The target is a PPC domain-containing protein from Synergistota.

Target sequence: MGSTLVRSGNIISLRLEDGSDLLPELKHLLEKEAVKGAVILSAIGMLRNFTIGWLGPEGYVKKEYNEPYELLSISGTVNIMEDGGVFIHPHAALSGRDHSTVGGHLFSGVVHNTLEAVLLVPEGVSYYRKELEEGGYKKFCPQREEN

Starting binder: GKDVEDMNSDEFEAFLESGGFYDKLFSAAKKEDKEKLKELVKAAVRREYESKTPKAMREYREEAEKNGDKELLKQIDLIEKYKNLEEAIMYGGS

Predicted starting complex, target first:
């Protein structure tokens, strides 16, 4: 059992076990919950073998970290792609054993020891990730659901 | 111009590296079929390298480094740069 998840109304609370591939496992769990959008309220624990990035003029400048870091936060949204798949857009803050803090766009990471996360699933809204202009960036598109 | 699928590796690298990967695409497209040229470049990249998982891409790089295969390392670099820019598009420029 590599995870635990409980949902109560608009709140999803979950735990990922040591060794979990964070983003694919989170994507899988949220697809099973059939979410159409979510906000990451809190994500804490530890990560190892993670990659963060900073978007420059020639693309992301990425850095890999192989030592375990304390995961101080993940901020992000969960969206639905045009094909119905779940899309996670996460930025993380992490501190190393010397307590220095790094952060950026989180591309990957392996759960070290444990990860605890709480997400808000907004009522009456879907979050889409879609192209607004041909050839342009895929945008965060919150959309009110029809009742 | 030469069709992308007829380019050798050096020609393809020169095409992508000429200081304007995007500028080359858009320049050619202003005269002809912008989407067709873009799809040809993407197909060539996908055909050779894009289909592998991130783990497989790291293994390919490690093997190429072990063997001293400079040509393959250049192709891996180009694919990774292309995927990096595609990621930027997917995340809305953040």
């Amino acid at each position: 059992m590599g995870s635990t998840l409980v949902r109560s109304g608009n709140i999803i609370s979950l735990r990922l076990e040591d060794g979990s591939d964070l983003l694919p496992e989170l994507k899988h769990l949220l697809e099973k919950e059939a979410v159409k959008g979510a906000v990451i309220l809190s994500a804490i624990g530890m990560l190892r073998n993670f990659t963060i990035g900073w978007l420059g003029p020639e693309g992301y400048v990425k850095k890999e970290y192989n030592e375990p870091y304390e995961l101080l936060s993940i901020s992000g949204t969960v969206n639905i792609m045009e094909d119905g798949g779940v899309f996670i857009h996460p930025h993380a803050a992490l501190s190393g054993r010397d307590h220095s803090t790094v952060g950026g766009h989180l591309f990957s990471g392996v759960v070290h020891n444990t990860l605890e996360a709480v997400l808000l699933v907004p009522e009456g809204v879907s979050y889409y990730r879609k192209e607004l202009e041909e050839g342009g960036y895929k945008k965060f598109c919150p959309q009110r659901e029809e009742n | 111009g030469k069709d992308v699928e007829d380019m050798n590796s050096d020609e393809f690298e020169a095409f992508l590296e000429s200081g304007g990967f995007y500028d080359k695409l858009f320049s050619a497209a202003k005269k002809e079929d912008k989407e067709k040229l873009k799809e040809l470049v993407k197909a060539a990249v996908r055909r050779e390298y894009e289909s592998k998982t991130p783990k497989a891409m790291r293994e390919y790089r490690e093997e190429a480094e072990k063997n001293g295969d400079k040509e393959l390392l250049k192709q891996i670099d180009l694919i990774e740069k292309y995927k990096n820019l595609e990621e930027a598009i997917m995340y809305g420029g953040s």

All structures and binding effects described here are predicted by computation, not measured.

## Round 1: R47->F

The starting binder has no reliably modelled position on the target, so the contacts of its R47, in helix 3, are unknown. What does R47->F do?

Predicted binding is stronger, and this becomes the running best. F47 makes no consistent contact with the target, so contacts do not explain the gain.

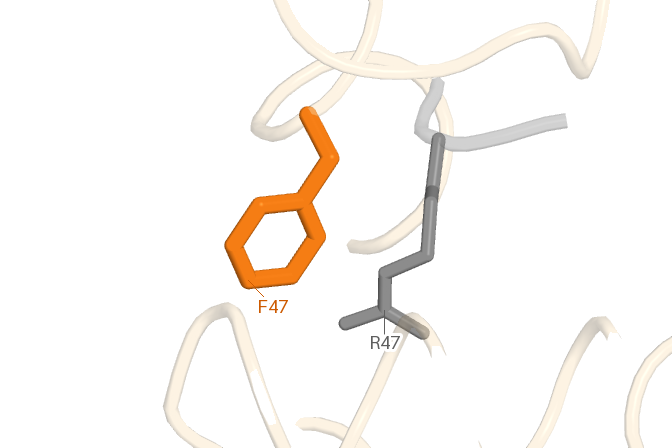
R47->F, with the old binder overlaid on the new pose, the old side chain gray and the new one orange; target residues, blue in other close-ups, are too distant to appear. Only one of the repeated predictions is pictured each time, with dashes for its possible hydrogen bonds; a bond that most other predictions lack is treated as absent in the text.

## Round 2: E48->Q

The binder's loop residue E48 has no steady partner on the target. Does removing its charge with E48->Q matter?

Predicted affinity is about the same, and the running best keeps E48. Q48 lies against target F87 and I88 and hydrogen-bonds to the I88 backbone, without a clear benefit.

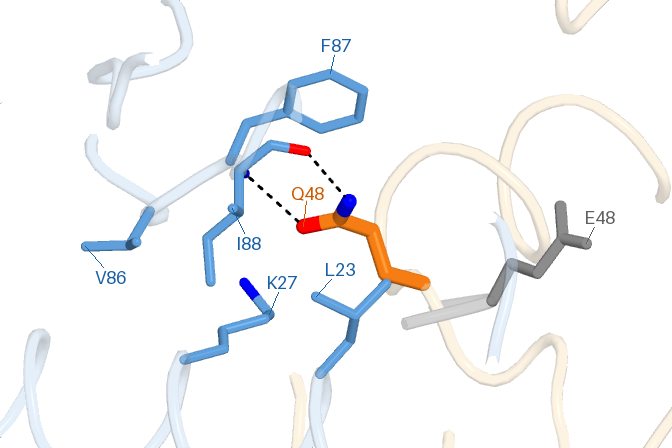
E48->Q near target K27, F87 and I88, with the old binder overlaid on the new pose.

## Round 3: Y91->N

In binder helix 5, Y91 rests against target Y60, F87, H89 and H105. How does Y91->N fare?

The predicted effect is negative, so Y91 stays. N91 hydrogen-bonds to target Y60 and H105 but packs only against H105. Here the new bonds apparently fail to repay the lost aromatic packing.

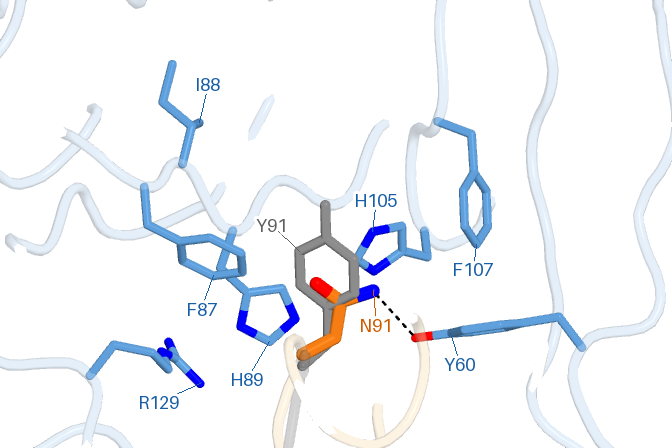
Y91->N among target Y60, F87, H89 and H105.

## Round 4: G92->L

The binder's loop residue G92 shares a backbone hydrogen bond with target K138. What follows from G92->L?

Predicted binding is far weaker, and the mutation is dropped. The binder no longer has a dependable modelled placement. Leucine may crowd this spot or disfavor a backbone shape that glycine allows.

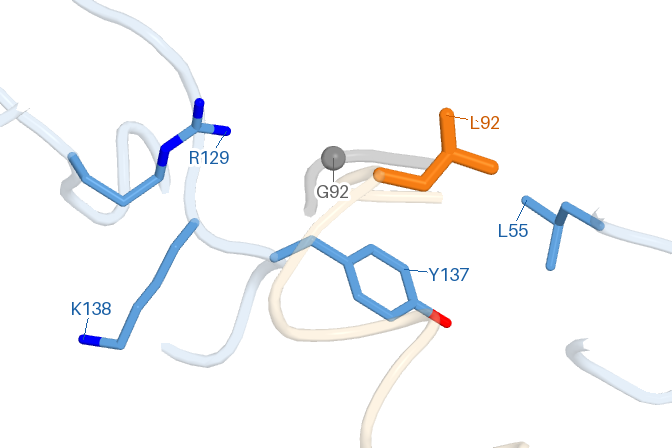
G92->L beside target L55, R129, Y137 and K138.

## Round 5: S94->L

At the binder's tail, S94 hydrogen-bonds to target H89 and, through its backbone, to target H91. What does S94->L change?

Predicted affinity hardly moves, and S94 remains. L94 only grazes target L55, which suggests that the serine's bonds are dispensable in this design.

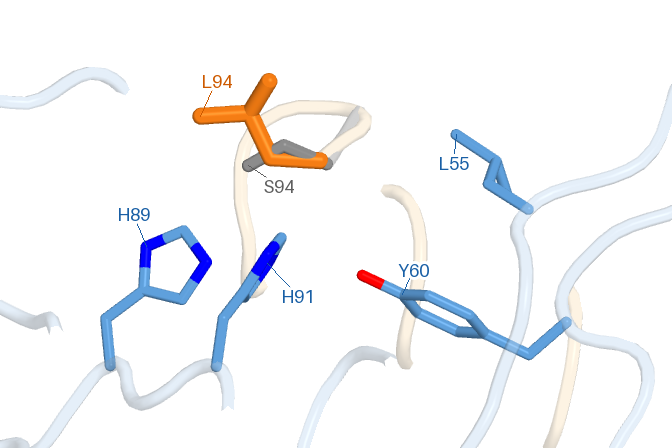
S94->L near target L55, Y60, H89 and H91.

## Round 6: N84->W

N84, in binder helix 5, sits against target G59 and Y60 and hydrogen-bonds to the target's Y60 backbone and K62. What happens with N84->W?

The mutation is predicted to destabilize the complex greatly and is discarded. No convincing bound arrangement emerges. Tryptophan is probably too bulky, and it cannot reproduce the small amide's hydrogen bonding.

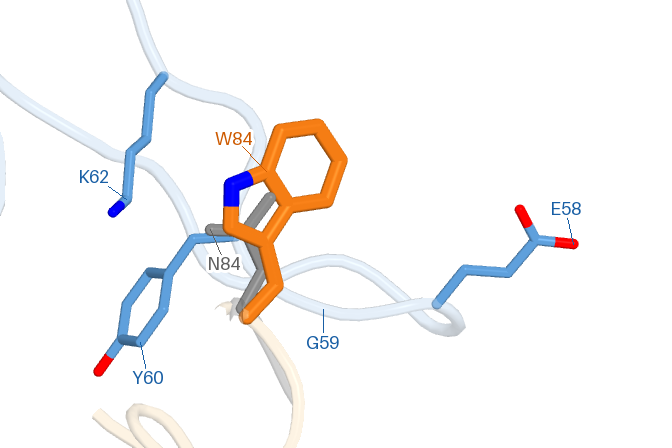
N84->W beside target E58, G59, Y60 and K62.

## Round 7: P54->D and Y91->N

P54, in binder helix 4, has no lasting target contact, while Y91 lies against target Y60, F87, H89 and H105. What do P54->D and Y91->N do together?

Predicted affinity is higher, and both enter the running best. D54 just brushes target K62. N91 hydrogen-bonds to target Y60 and H105, and through its backbone to H89. Since Y91->N alone is unfavorable, P54->D makes the difference in this pair, perhaps through attraction to the lysine or by freeing helix 4 of a proline.

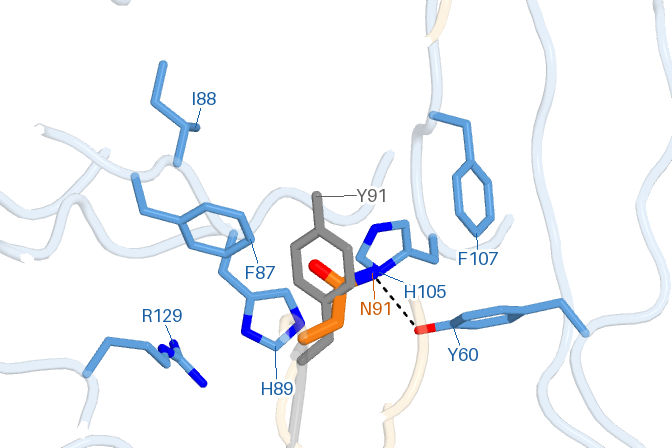
Y91->N with target Y60, F87, H89 and H105.

## Round 8: E87->F

E87, in binder helix 5, leans on target Y60 and F107 and forms a salt bridge with target K62. How does E87->F compare?

Binding is predicted to be weaker, so E87 stays. F87 packs against target Y60, H105 and F107, and binder D54 now pairs with target K62. The added packing seems a poor trade for the glutamate's salt bridge.

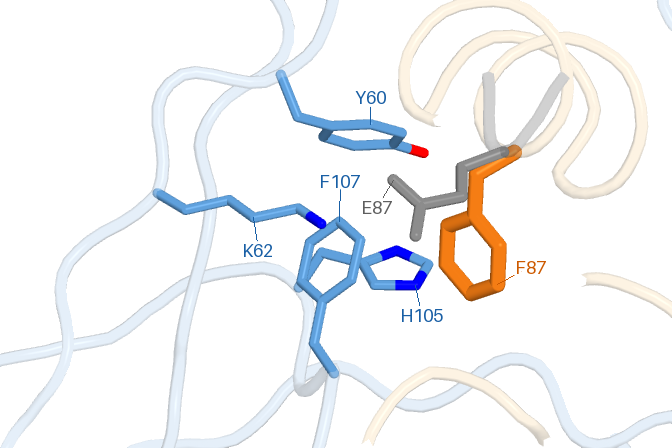
E87->F among target Y60, K62, H105 and F107.

## Round 9: F47->L and E87->D

Binder F47 now skims target K27, while E87 meets target Y60, F107 and K62. What comes of shrinking both, with F47->L and E87->D?

Predicted affinity is lower, and neither is kept. L47 has no stable contact, and D87 retains the glutamate's partners, salt bridge included. The contacts offer no clear explanation, and neither mutation can be blamed alone.

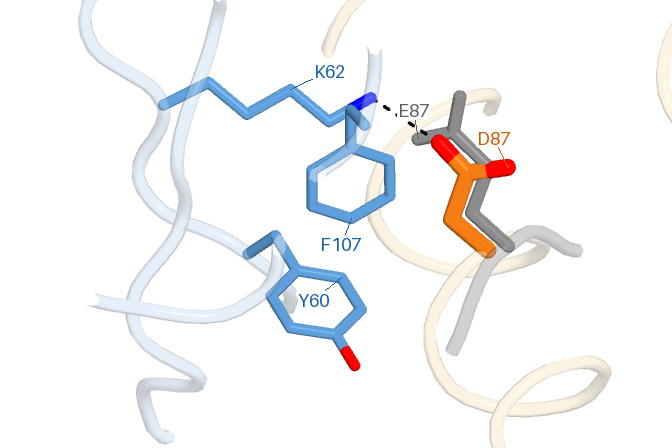
E87->D beside target Y60, K62 and F107.

## Round 10: S94->Y

In the running best, S94 hydrogen-bonds to target H89 and, by its backbone, to H105. What is the effect of S94->Y?

The predicted effect is strongly negative, and serine is retained. Y94 packs against target H89, and its backbone bonds to target Y60, H89 and H105. However, binder S51 loses its bond to target D21, and binder N84 its bond to the target Y60 backbone. Accommodating the ring may shift the binder.

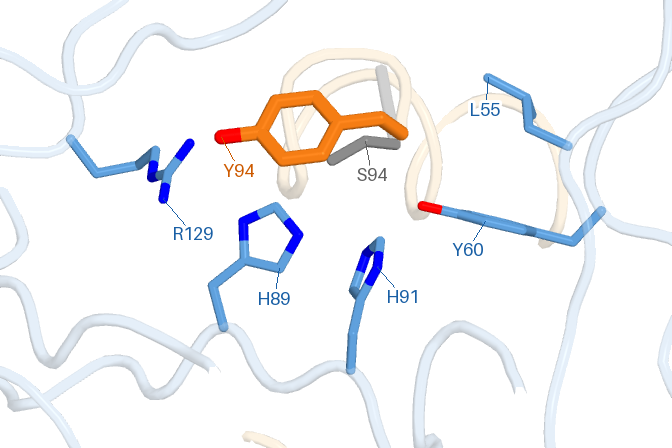
S94->Y near target L55, Y60, H89 and H91.

## Round 11: E48->Y and S51->N

Binder E48 now touches target K27 and hydrogen-bonds to the target I88 backbone, while S51, in binder helix 4, bonds to target D21. How do E48->Y and S51->N fare?

The pair is predicted to stabilize the complex and joins the running best. Y48 keeps the backbone bond and spreads over target L23, P24, K27 and F87. N51 hydrogen-bonds to target T51. Either the wider packing or the new polar contact could contribute.

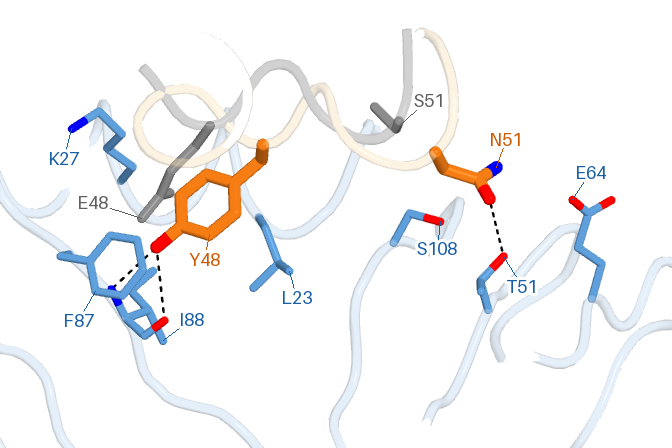
E48->Y and S51->N with target L23, K27, T51, F87 and I88.

## Round 12: I89->E and G92->S

I89, in binder helix 5, contacts target G136 and shares a backbone hydrogen bond with K138. Binder G92 lightly touches target R129, Y137 and K138. What do I89->E and G92->S bring?

Predicted binding is weaker, and both are set aside. E89 keeps the backbone bond and meets target Y137, while S92 bonds to target R129 and the K138 backbone. Replacing a hydrophobic residue with a charged one, or losing glycine's flexibility, may cost more than these bonds return.

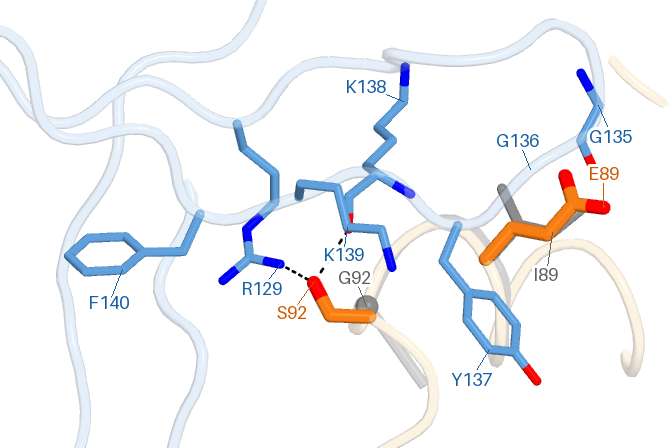
I89->E and G92->S near target R129, G136, Y137 and K138.

## Round 13: A88->M and I89->F

In binder helix 5, A88 rests on target L55 and I89 on target G136. What happens when both grow, through A88->M and I89->F?

Predicted affinity is much lower, so the running best stands. Both new side chains keep those partners and reach target Y137, but binder helix 3 loses contacts, including the salt bridge from R46 to target D83. The combined bulk may tilt that helix away.

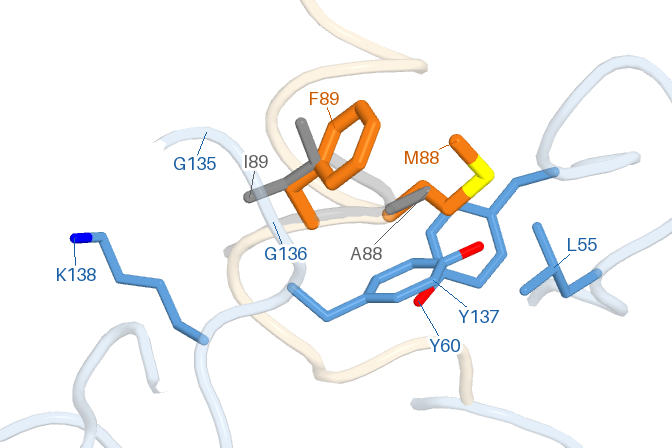
A88->M and I89->F beside target L55, Y60, G136 and Y137.

## Round 14: Y48->F

Binder Y48 covers target L23, P24, K27 and F87 and bonds to the I88 backbone. Does removing its hydroxyl with Y48->F matter?

The predicted effect is roughly neutral, and Y48 stays. F48 keeps the packing and lies against target I88 without the hydrogen bond, so the hydroxyl appears to add little.

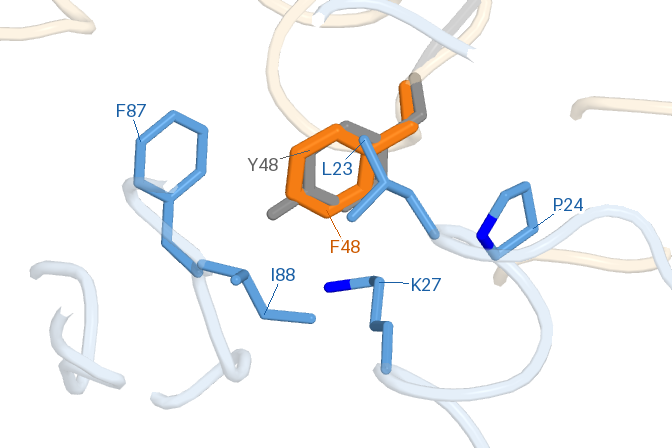
Y48->F among target L23, P24, K27, F87 and I88.

## Round 15: Y48->Q

The ring of binder Y48 spans that same patch, from target L23 across to F87. What does trading it for an amide, Y48->Q, do?

The predicted effect is positive, and Q48 passes into the running best. It packs against target F87 and I88 and bonds to the I88 backbone. Binder Y49 now reaches target P24, and binder N51 moves from target T51 to D21. Glutamine gives no gain over glutamate in round 2, so its value probably depends on the surrounding binder residues.

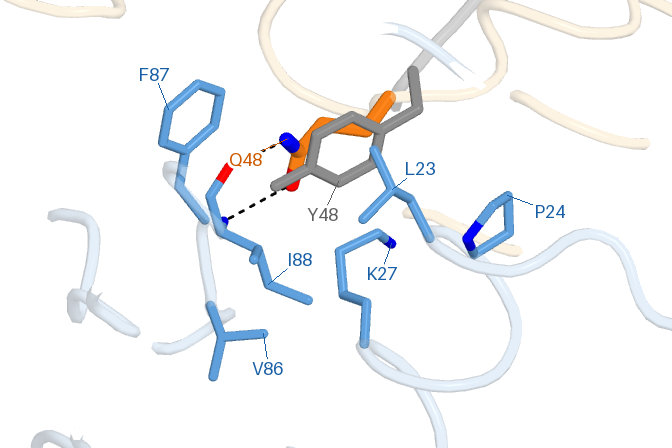
Y48->Q near target P24, K27, F87 and I88.

## Round 16: M90->R and G93->A

M90, in binder helix 5, nestles against target M81, F87 and K138, while the binder's loop residue G93 grazes target L55 and Y137. How do M90->R and G93->A compare?

They are predicted to destabilize the complex severely, and neither is carried forward. A93 touches what glycine does, but R90 loses target K138. Binder R46 also loses its salt bridge, and Q48 its hold on target I88. A charge on this hydrophobic patch is a plausible cause, though alanine may share the blame.

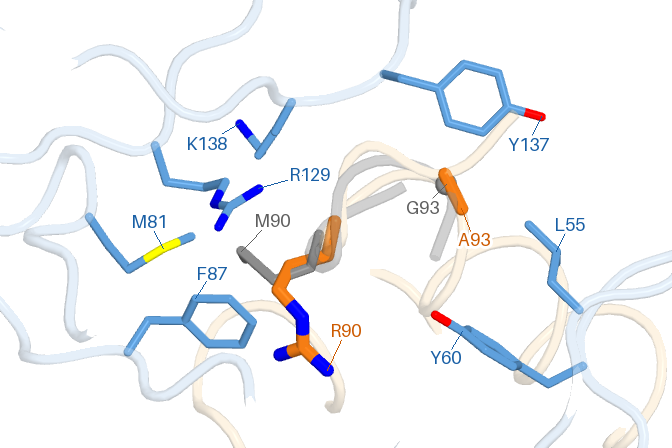
M90->R and G93->A with target L55, M81, F87, Y137 and K138.

## Round 17: M90->L

With binder M90 still against target M81, F87 and K138, what does M90->L do?

Predicted binding is essentially unchanged, and methionine remains. L90 loses target M81 but keeps F87 and K138, suggesting that another hydrophobic side chain can serve here.

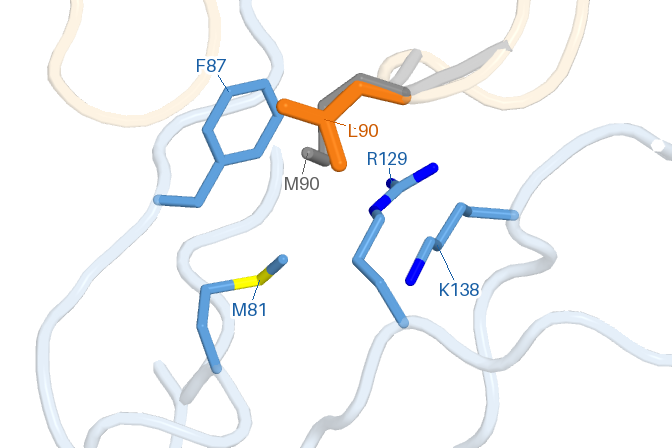
M90->L beside target M81, F87, R129 and K138.

## Round 18: S9->H and N84->F

S9, in binder helix 1, hydrogen-bonds to target K27. Binder N84 contacts target G59 and Y60 and bonds to the Y60 backbone. What results from S9->H and N84->F?

Affinity is predicted to be far lower, and both are rejected. H9 lies against target H28, and F84 against target E58 and G59, with the former hydrogen bonds gone. As with tryptophan, a ring at binder position 84 may fit poorly, although the histidine's effect cannot be separated.

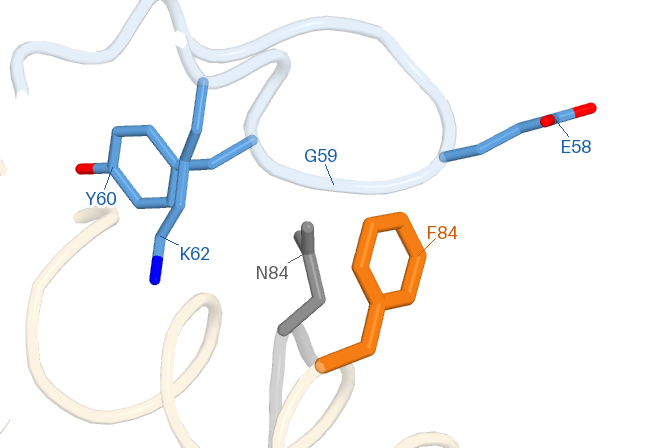
N84->F near target E58, G59, Y60 and K62.

## The overall best

The design from round 15 ranks highest, with far stronger predicted binding than the start. It carries R47->F, E48->Q, S51->N, P54->D and Y91->N.

Final binder: GKDVEDMNSDEFEAFLESGGFYDKLFSAAKKEDKEKLKELVKAAVRFQYENKTDKAMREYREEAEKNGDKELLKQIDLIEKYKNLEEAIMNGGS

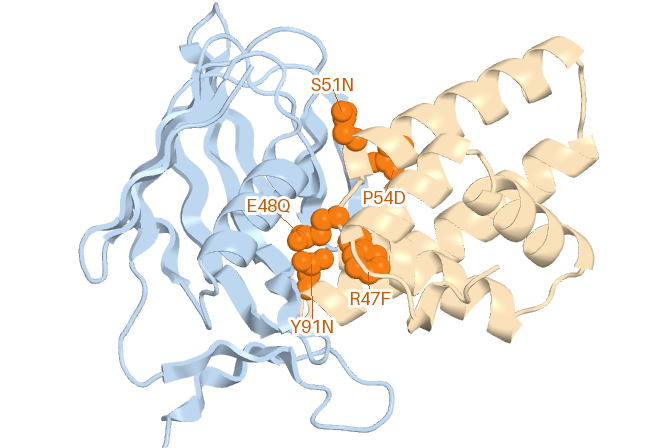
The whole final complex, with the target pale blue, the binder pale orange and side chains that differ from the start as orange spheres.

## What this target wants

Binder helix 5 carries much of the modelled interface. There the predictions favor a small amide at 84 to bond with the target Y60 backbone, and glutamate at 87 to pair with target K62. They favor alanine at 88, isoleucine at 89, and methionine or leucine at 90 against target F87, with glycine in the following loop at 92. Asparagine at binder position 91 is favored only alongside aspartate at 54.

A second patch pairs binder R46 with target D83 and binder Q48 with the target I88 backbone. With N51 present in the binder, glutamine at 48 is preferred to an aromatic ring. Phenylalanine is favored over arginine at 47, despite little direct contact.

The predictions disfavor aromatic rings at binder positions 84, 87 and 94, and leucine at 92. Paired mutations also caution, less conclusively, against extra bulk at 88 and 89 and charge at 89 or 90. A side chain that gains local contacts can disturb others across the interface, so more contact alone does not mean stronger predicted binding.